Interviewer: The target is a DUF4286 domain-containing protein, with this sequence: MIIYNVTVKVEAGIADAWLEWLLNEHIPDIMATECFSDYKVVRLLEVDDTEGPTYAIQYHADSKALYNHYIIKHAADMRQKSFDKWGERFIAFRSVMQIVK

The starting binder is a nanobody, with this sequence: EVQLVESGGGLVQPGGSLRLSCAASGFTVRRSAMAWFRQAPGKEREGVSGIVTALGYTYYADSVKGRFTISSDNAKNTVYLQMNSLRPEDTAVYYCARARLNELSDVDATDFAYWGKGTLVTVSS

Predicted complex (target, then binder):
């Protein structure tokens, strides 16, 4: 089981709209690629929130091959869509993880 | 206007140290995905290190892990690369860059749109 993790700090003024867009549009688009079988959205606690909240979106892929397929075929378009909508009002990093237990 | 100005390059002996600086203007380093690249003669430009200060995230290429440290000073709007235990194979022009989509995943040159002019580092006896 592979987790594709996206950690995002979102500008406070857009955070509610961004979260609504994330849950109702962006995540459904990503799940429709059929590369992931599940996801979790969590908010990071005990971090600096003065510039806005920080979320992590963790997409679960059943195999590394499915994750690689998403990265090669879909990721660039999805990253571009996010930037086209929100510009520099969010900042992110991405990581890939393997479930150990 | 986005501008990136590297400095701190020079000639250093093997085992030595250098600190590179990247002074940024036209945007805020803290809220940006920033990286260092290098290009040796006859080779492709390669990612060295990346930083997202707002999220406390750093990345290092395997060839420099444990020897190089990326950092930033938000008050000076500047990114640094501390290079220790330098080797002849570290000889290159070093470039500061800012990511196109305000995100960091791999430090791949195709994800970066804003570049400095570079600073030359020569490691030689």
């Amino acid at each position: 089981m592979i987790i594709y993790n996206v950690t995002v700090k979102v500008e406070a003024g857009i955070a509610d709209a961004w979260l609504e867009w994330l849950l109702n549009e962006h995540i459904p688009d990503i799940m429709a690629t059929e590369c992931f079988s599940d996801y979790k959205v969590v908010r990071l606690l005990e971090v600096d929130d003065t510039e806005g909240p920080t979320y992590a979106i963790q997409y679960h892929a059943d195999s590394k091959a499915l994750y690689n397929h998403y990265i090669i075929k879909h990721a660039a378009d999805m990253r571009q869509k996010s930037f086209d909508k929100w510009g520099e009002r969010f900042i992110a990093f991405r990581s890939v993880m393997q479930i150990v237990k | 206007e986005v501008q990136l100005v590297e400095s701190g390059g020079g000639l250093v002996q093997p085992g030595g140290s250098l600190r590179l600086s990247c002074a940024a203007s036209g945007f805020t380093v803290r809220r940006s995905a920033m990286a260092w690249f290098r290009q040796a003669p006859g080779k492709e430009r390669e990612g060295v290190s990346g930083i997202v200060t707002a999220l406390g995230y750093t990345y290092y290429a395997d060839s420099v892990k444990g020897r190089f440290t990326i950092s930033s000073d938000n008050a000076k709007n500047t990114v640094y690369l501390q290079m220790n235990s330098l080797r002849p194979e570290d000889t290159a022009v070093y470039y500061c860059a800012r990511a196109r989509l305000n995100e960091l995943s791999d430090v791949d040159a195709t994800d970066f749109a804003y570049w400095g002019k570079g600073t030359l580092v020569t490691v030689s006896s």

Numbering runs sequentially along each chain. How does the nanobody sit?

Designer: The structures and every shift in binding are computed predictions, with no measurement to confirm them. CDR3 lies along a target strand, with binder N102 and L104 making backbone hydrogen bonds to target A92, and L104 also to target R94. Binder L101 rests against a target helix, while V52, L55 and Y57 of CDR2 cover the patch around target I91 and F93. Salt bridges link the binder to target D48, E51, R79, E88 and R94.

Interviewer: Each step starts from the template, the best design so far. What about L55->M, N102->I and S105->Y?

Designer: L55 lies against target T7, K9, A92 and F93. N102 bonds to the target backbone at F90 and A92 and touches I91, and S105 meets target R94. The mutations are predicted to weaken binding greatly. No reliable pose emerges, so the cause cannot be traced to any one of them.

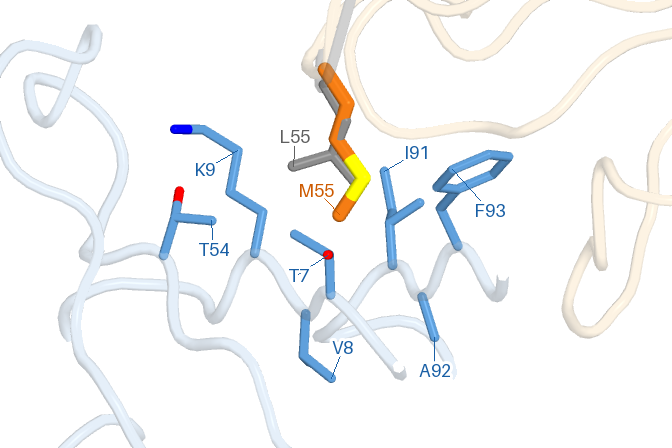
L55->M is shown near target T7, K9 and F93, with the old side chain gray, the new one orange and target residues blue. Here and below, any dashes link polar atoms that lie close in one sampled model; the text goes by what most predictions agree on, which may be fewer bonds.

Interviewer: What happens with A54->W, R98->Y and L101->G?

Designer: A54 grazes target K9 and I91, R98 pairs with target E88, and L101 leans on target R79, Q80 and F83. The predicted loss is large. The pose shifts, with tryptophan spreading over the target's I91 and F93 patch, tyrosine finding no stable partner, and glycine bonding to the backbone of target A92. The new contacts probably cannot repay the lost salt bridge and helix packing.

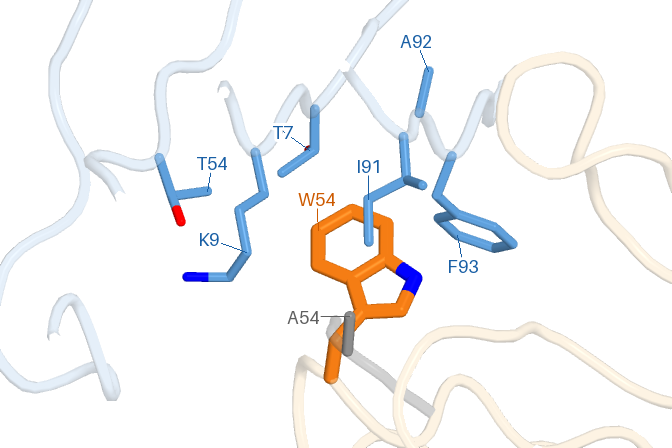
A54->W is shown beside target T7, K9, I91 and F93.

Interviewer: And R31->Y, L55->I and L104->F?

Designer: R31 skims target E11, E51, E88, R89 and I91, L55 covers the target strands, and L104 bonds to the backbone of target A92 and R94. Predicted affinity decreases sharply, and the binder has no dependable placement. Added bulk or altered branching may disturb the fit.

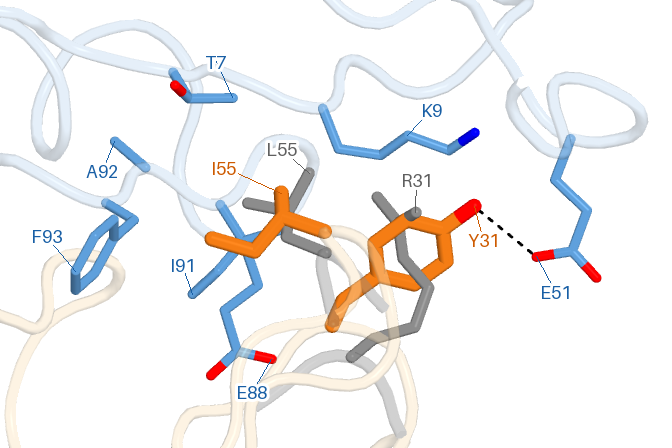
L55->I and R31->Y appear with target K9, E51, E88 and F93.

Interviewer: How do R30->N, R31->I and V52->M fare?

Designer: R30 forms salt bridges with target D48 and E51, R31 lies near target acids, and V52 touches target I91. This set is predicted to be strongly deleterious. There is no trustworthy pose, but removing positive charge beside an acidic surface is a plausible contributor.

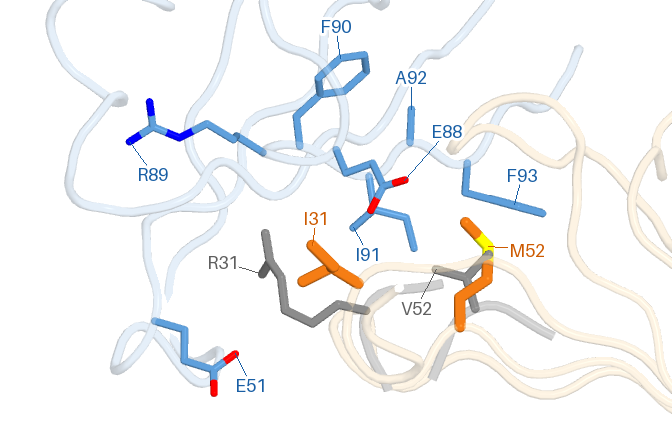
V52->M and R31->I are drawn with target E51, E88 and I91.

Interviewer: What about R30->S, L55->I and D106->G?

Designer: R30 pairs with target D48 and E51, L55 covers the target strands, and D106 has no lasting contact. The step is expected to reduce affinity. Serine loses the salt bridges, while isoleucine touches target I91 instead of A92, and the backbone of binder A54 gains a hydrogen bond to target K9. Either the lost charge or the altered packing could be responsible.

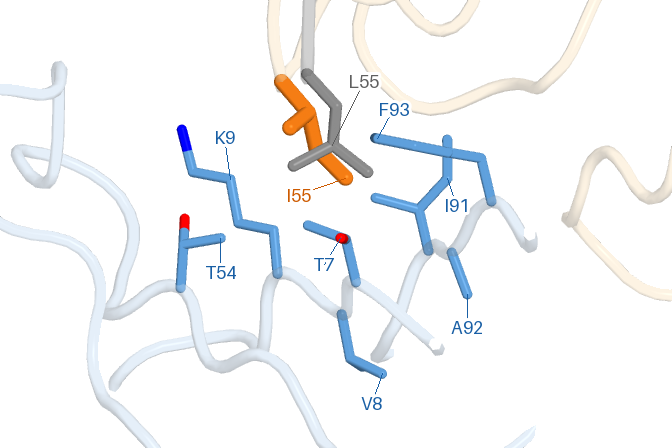
L55->I is shown among target T7, K9, I91, A92 and F93.

Interviewer: And R31->N, L55->Y and L101->S?

Designer: R31 makes only glancing contacts, whereas L55 sits on the target strands and L101 on the target helix. A large loss is predicted, with no settled pose. Replacing both leucines may undermine nonpolar packing in separate parts of the interface.

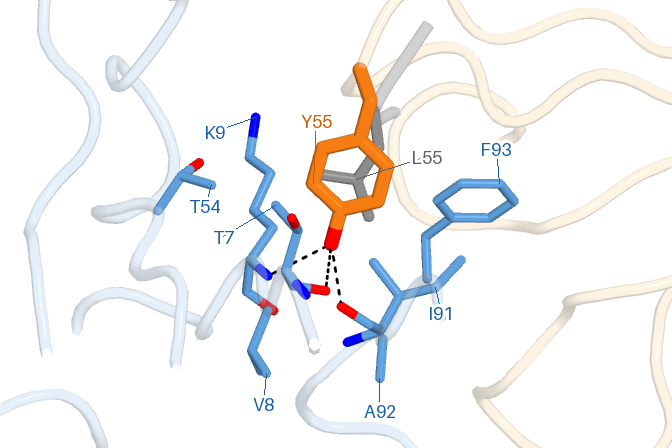
L55->Y appears beside target T7, K9 and F93.

Interviewer: What comes of A54->P, L55->F and R100->N?

Designer: A54 brushes target K9 and I91, L55 packs next to it, and R100 hydrogen bonds to target Q80. These are expected to reduce affinity severely. The binder cannot be placed reliably. Proline might distort CDR2, and asparagine might fall short of target Q80, but the effects are not separable.

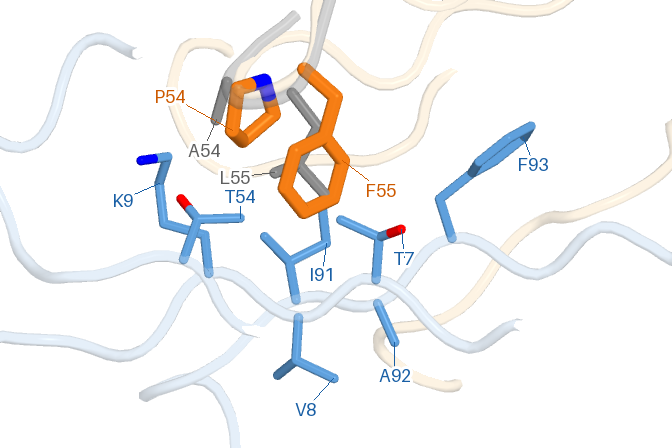
L55->F and A54->P are shown with target K9, I91 and F93.

Interviewer: What does R31->F do alone?

Designer: R31 lightly contacts target E11, E51, E88, R89 and I91. The mutation is predicted to be highly deleterious. Yet the ring nestles against target K9, R89, F90 and I91, and CDR2 gains contacts, although binder D111 loses its salt bridge to target R79. Positive charge near those glutamates may be worth more than extra packing.

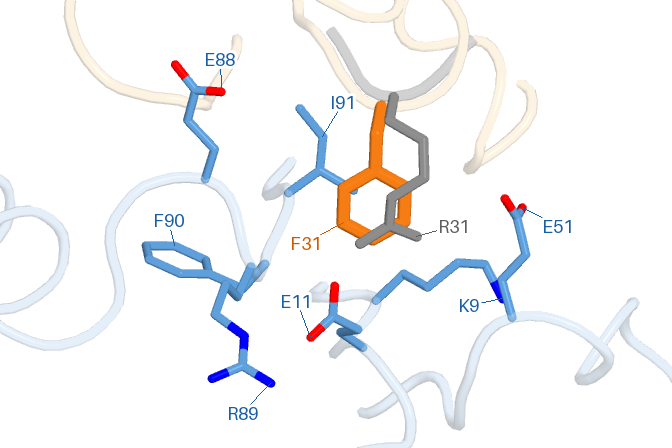
R31->F is drawn among target K9, E11, E51, E88 and I91.

Interviewer: How about A54->L, E103->D and A109->P?

Designer: A54 grazes target K9 and I91, E103 bridges to target R79 and R94 and touches A92, and A109 has no stable contact. This is predicted to strengthen binding, and it becomes the template. Leucine reaches target I91, aspartate keeps both salt bridges, and proline stays free of the target. Binder N102 gains contact with target F83, while binder R30 loses its bridge to target D48 and its packing against E51. Better nonpolar coverage or a shorter, less flexible acid may help, but no mutation can take the credit alone.

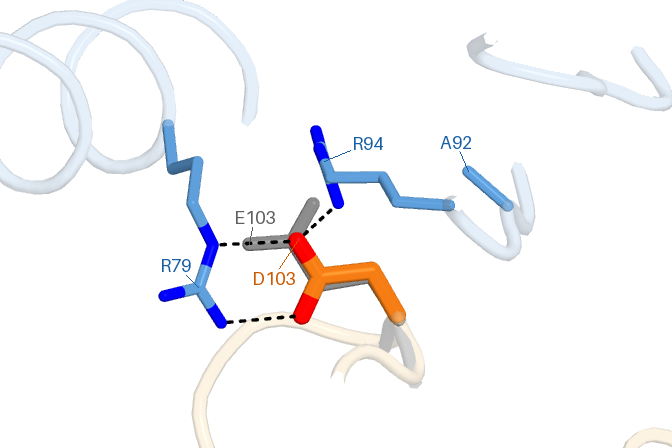
E103->D is shown with target R79, A92 and R94.

Interviewer: What about A33->V, D103->E and S105->H?

Designer: A33 just reaches target I91, D103 pairs with target R79 and R94, and S105 skims those arginines. The combination is predicted to be neutral, so the template stays. Valine settles against target I91, and histidine meets target I71, R79 and R94, but glutamate bridges only to target R79. Gains and losses may cancel.

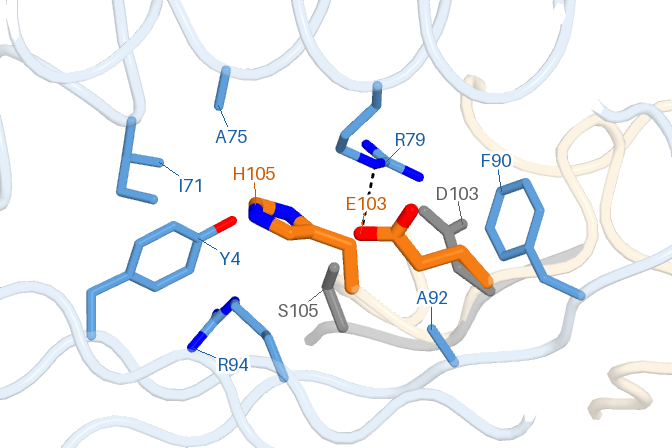
D103->E and S105->H appear with target I71, R79, A92 and R94.

Interviewer: And A33->V by itself?

Designer: A33 again has only marginal contact with target I91. Predicted affinity increases, and V33 joins the template. Valine rests against that isoleucine, its extra methyl groups probably filling a small nonpolar gap. This suggests that the other two mutations in the previous step together offset its benefit.

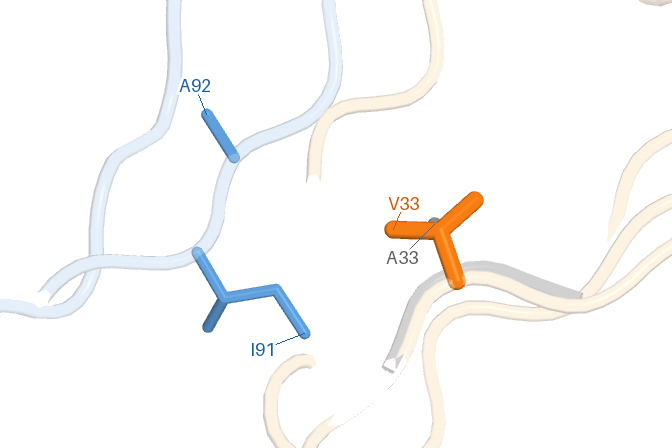
A33->V is drawn beside target I91 and A92.

Interviewer: What does R98->H do?

Designer: R98 forms a salt bridge with target E88. The mutation is predicted to weaken binding. Histidine makes no lasting contact, though binder N102 now touches target E88. Shorter and mostly uncharged, histidine is probably a poor substitute for arginine opposite this acid.

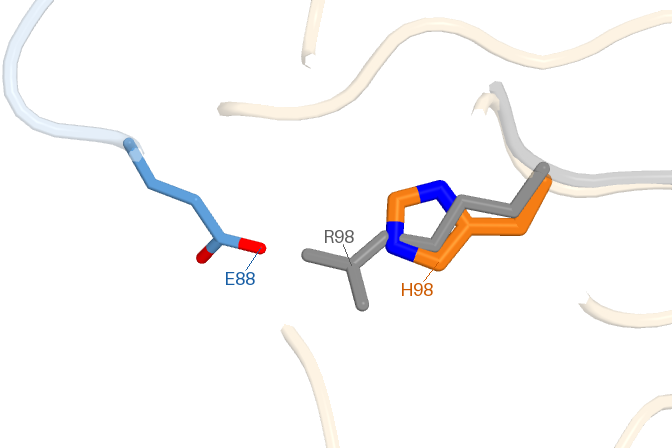
R98->H is shown with target E88.

Interviewer: How do V33->T, V52->N and L55->I fare?

Designer: All three original residues touch target I91, and L55 also covers target T7, K9, A92 and F93. The result is a large predicted loss, without a credible pose. Polar side chains around target I91 may spoil the hydrophobic cluster, though the isoleucine could also contribute.

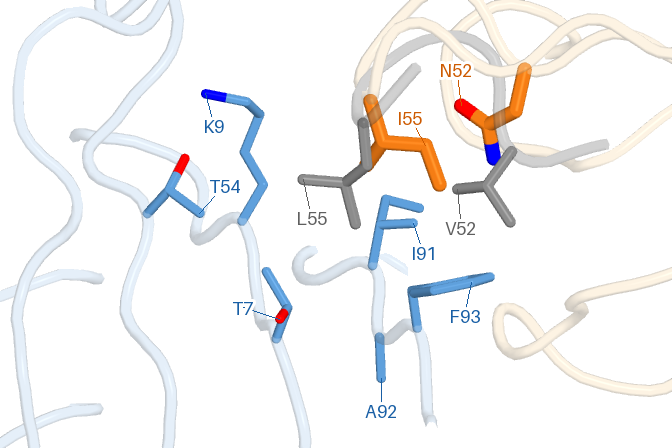
L55->I and V52->N appear near target K9, I91 and F93.

Interviewer: And T28->S, G56->S and S105->A?

Designer: T28 and G56 have no persistent contacts, and S105 brushes target R79 and R94. Predicted affinity is about unchanged, and the template is kept. Alanine touches target R79, while neither new serine engages the target. These small changes seem peripheral to the interface.

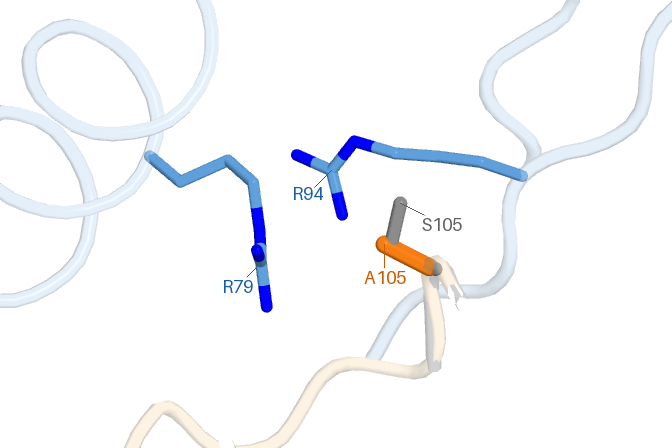
S105->A is drawn with target R79 and R94.

Interviewer: What about N102->I alone?

Designer: N102 hydrogen bonds through its side chain to the backbone of target F90, touches target I91, and pairs backbones with target A92. The mutation is expected to reduce affinity greatly, and no convincing pose remains. Isoleucine cannot make that side-chain bond, which probably helps anchor CDR3. This mutation could be enough to explain the first step's result.

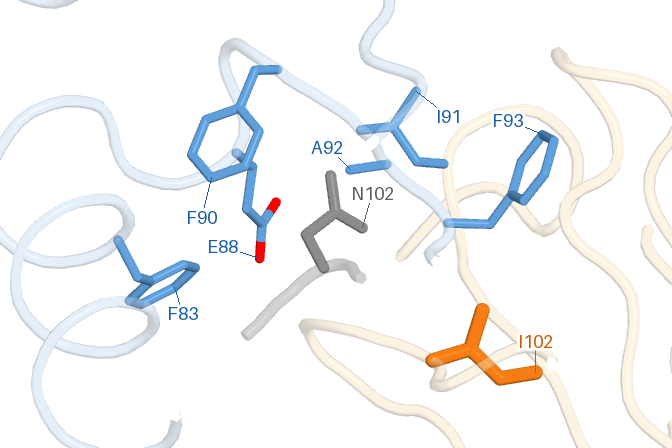
N102->I is laid onto the template's pose near target F83, F90, I91 and A92.

Interviewer: And D106->G alone?

Designer: D106 has no regular partner on the target. The change is predicted to be neutral and is not carried forward. Glycine makes no stable contact either. This points to R30->S or L55->I in the earlier step that included it, although the template differed then.

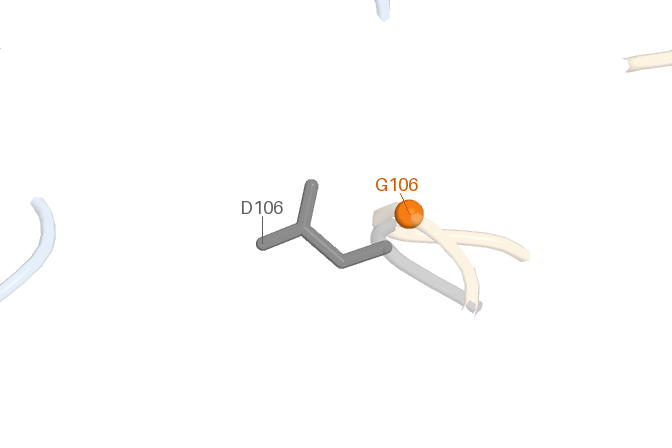
D106->G is shown with no target residue close enough to draw.

Interviewer: What happens with T110->A?

Designer: T110 does not steadily touch the target. Binding is predicted to stay much the same, so the template stands. Alanine also makes no lasting contact, suggesting that the threonine hydroxyl matters little here.

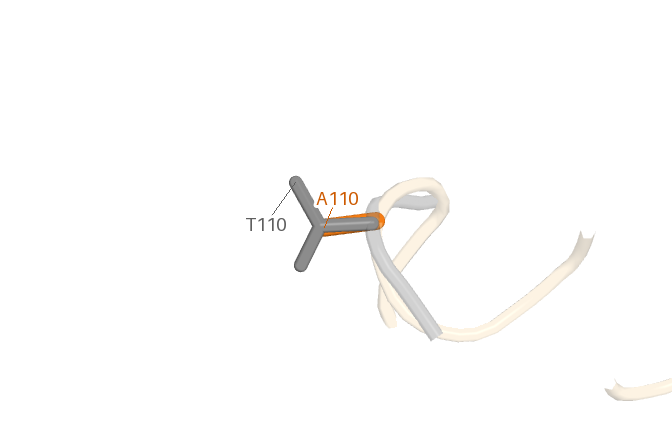
T110->A appears without any target residue near enough to show.

Interviewer: How about R98->P, R100->Y and N102->Q?

Designer: R98 pairs with target E88, R100 bonds to target Q80, and N102 holds the target strand from F90 to A92. Predicted affinity decreases steeply, with no reliable placement. The mutations probably disrupt several polar links at once, and proline may reshape CDR3, so glutamine cannot be judged separately.

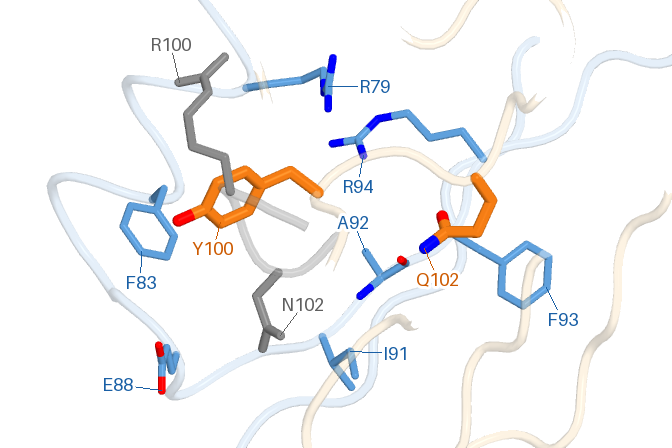
N102->Q and R100->Y are laid onto the template's pose near target R79, F83, E88 and A92.

Interviewer: Which design comes out best?

Designer: The one carrying A33->V, A54->L, E103->D and A109->P. It is predicted to bind better than the start, and its interface is modelled with confidence. Its sequence is: EVQLVESGGGLVQPGGSLRLSCAASGFTVRRSVMAWFRQAPGKEREGVSGIVTLLGYTYYADSVKGRFTISSDNAKNTVYLQMNSLRPEDTAVYYCARARLNDLSDVDPTDFAYWGKGTLVTVSS

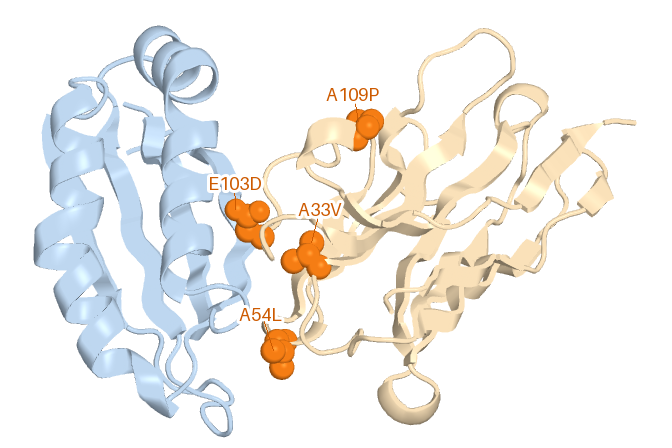
The whole final complex is shown with the target pale blue, the binder pale orange and the side chains that differ from the start as orange spheres.

Interviewer: What does this target want from a binder?

Designer: The predictions favor nonpolar cover over target I91 and F93, supplied by binder V33, V52, L54, L55 and Y57, with valine at 33 the only individually isolated gain. They favor a CDR3 that pairs with the target strand through N102 and L104, keeps asparagine at 102, and sets L101 against the helix. Around that core they favor complementary charge: binder R30 and R31 near target E51, binder R98 opposite target E88, and binder D103 and D111 at the basic patch of target R79 and R94.

They disfavor isoleucine at binder 102, phenylalanine at 31 and histidine at 98. Replacing binder L55, shrinking L101 or putting polar groups around target I91 also looks risky, though that evidence comes only from combined mutations. Extra contacts are not in themselves a predicted gain, especially when they cost a well-placed charge.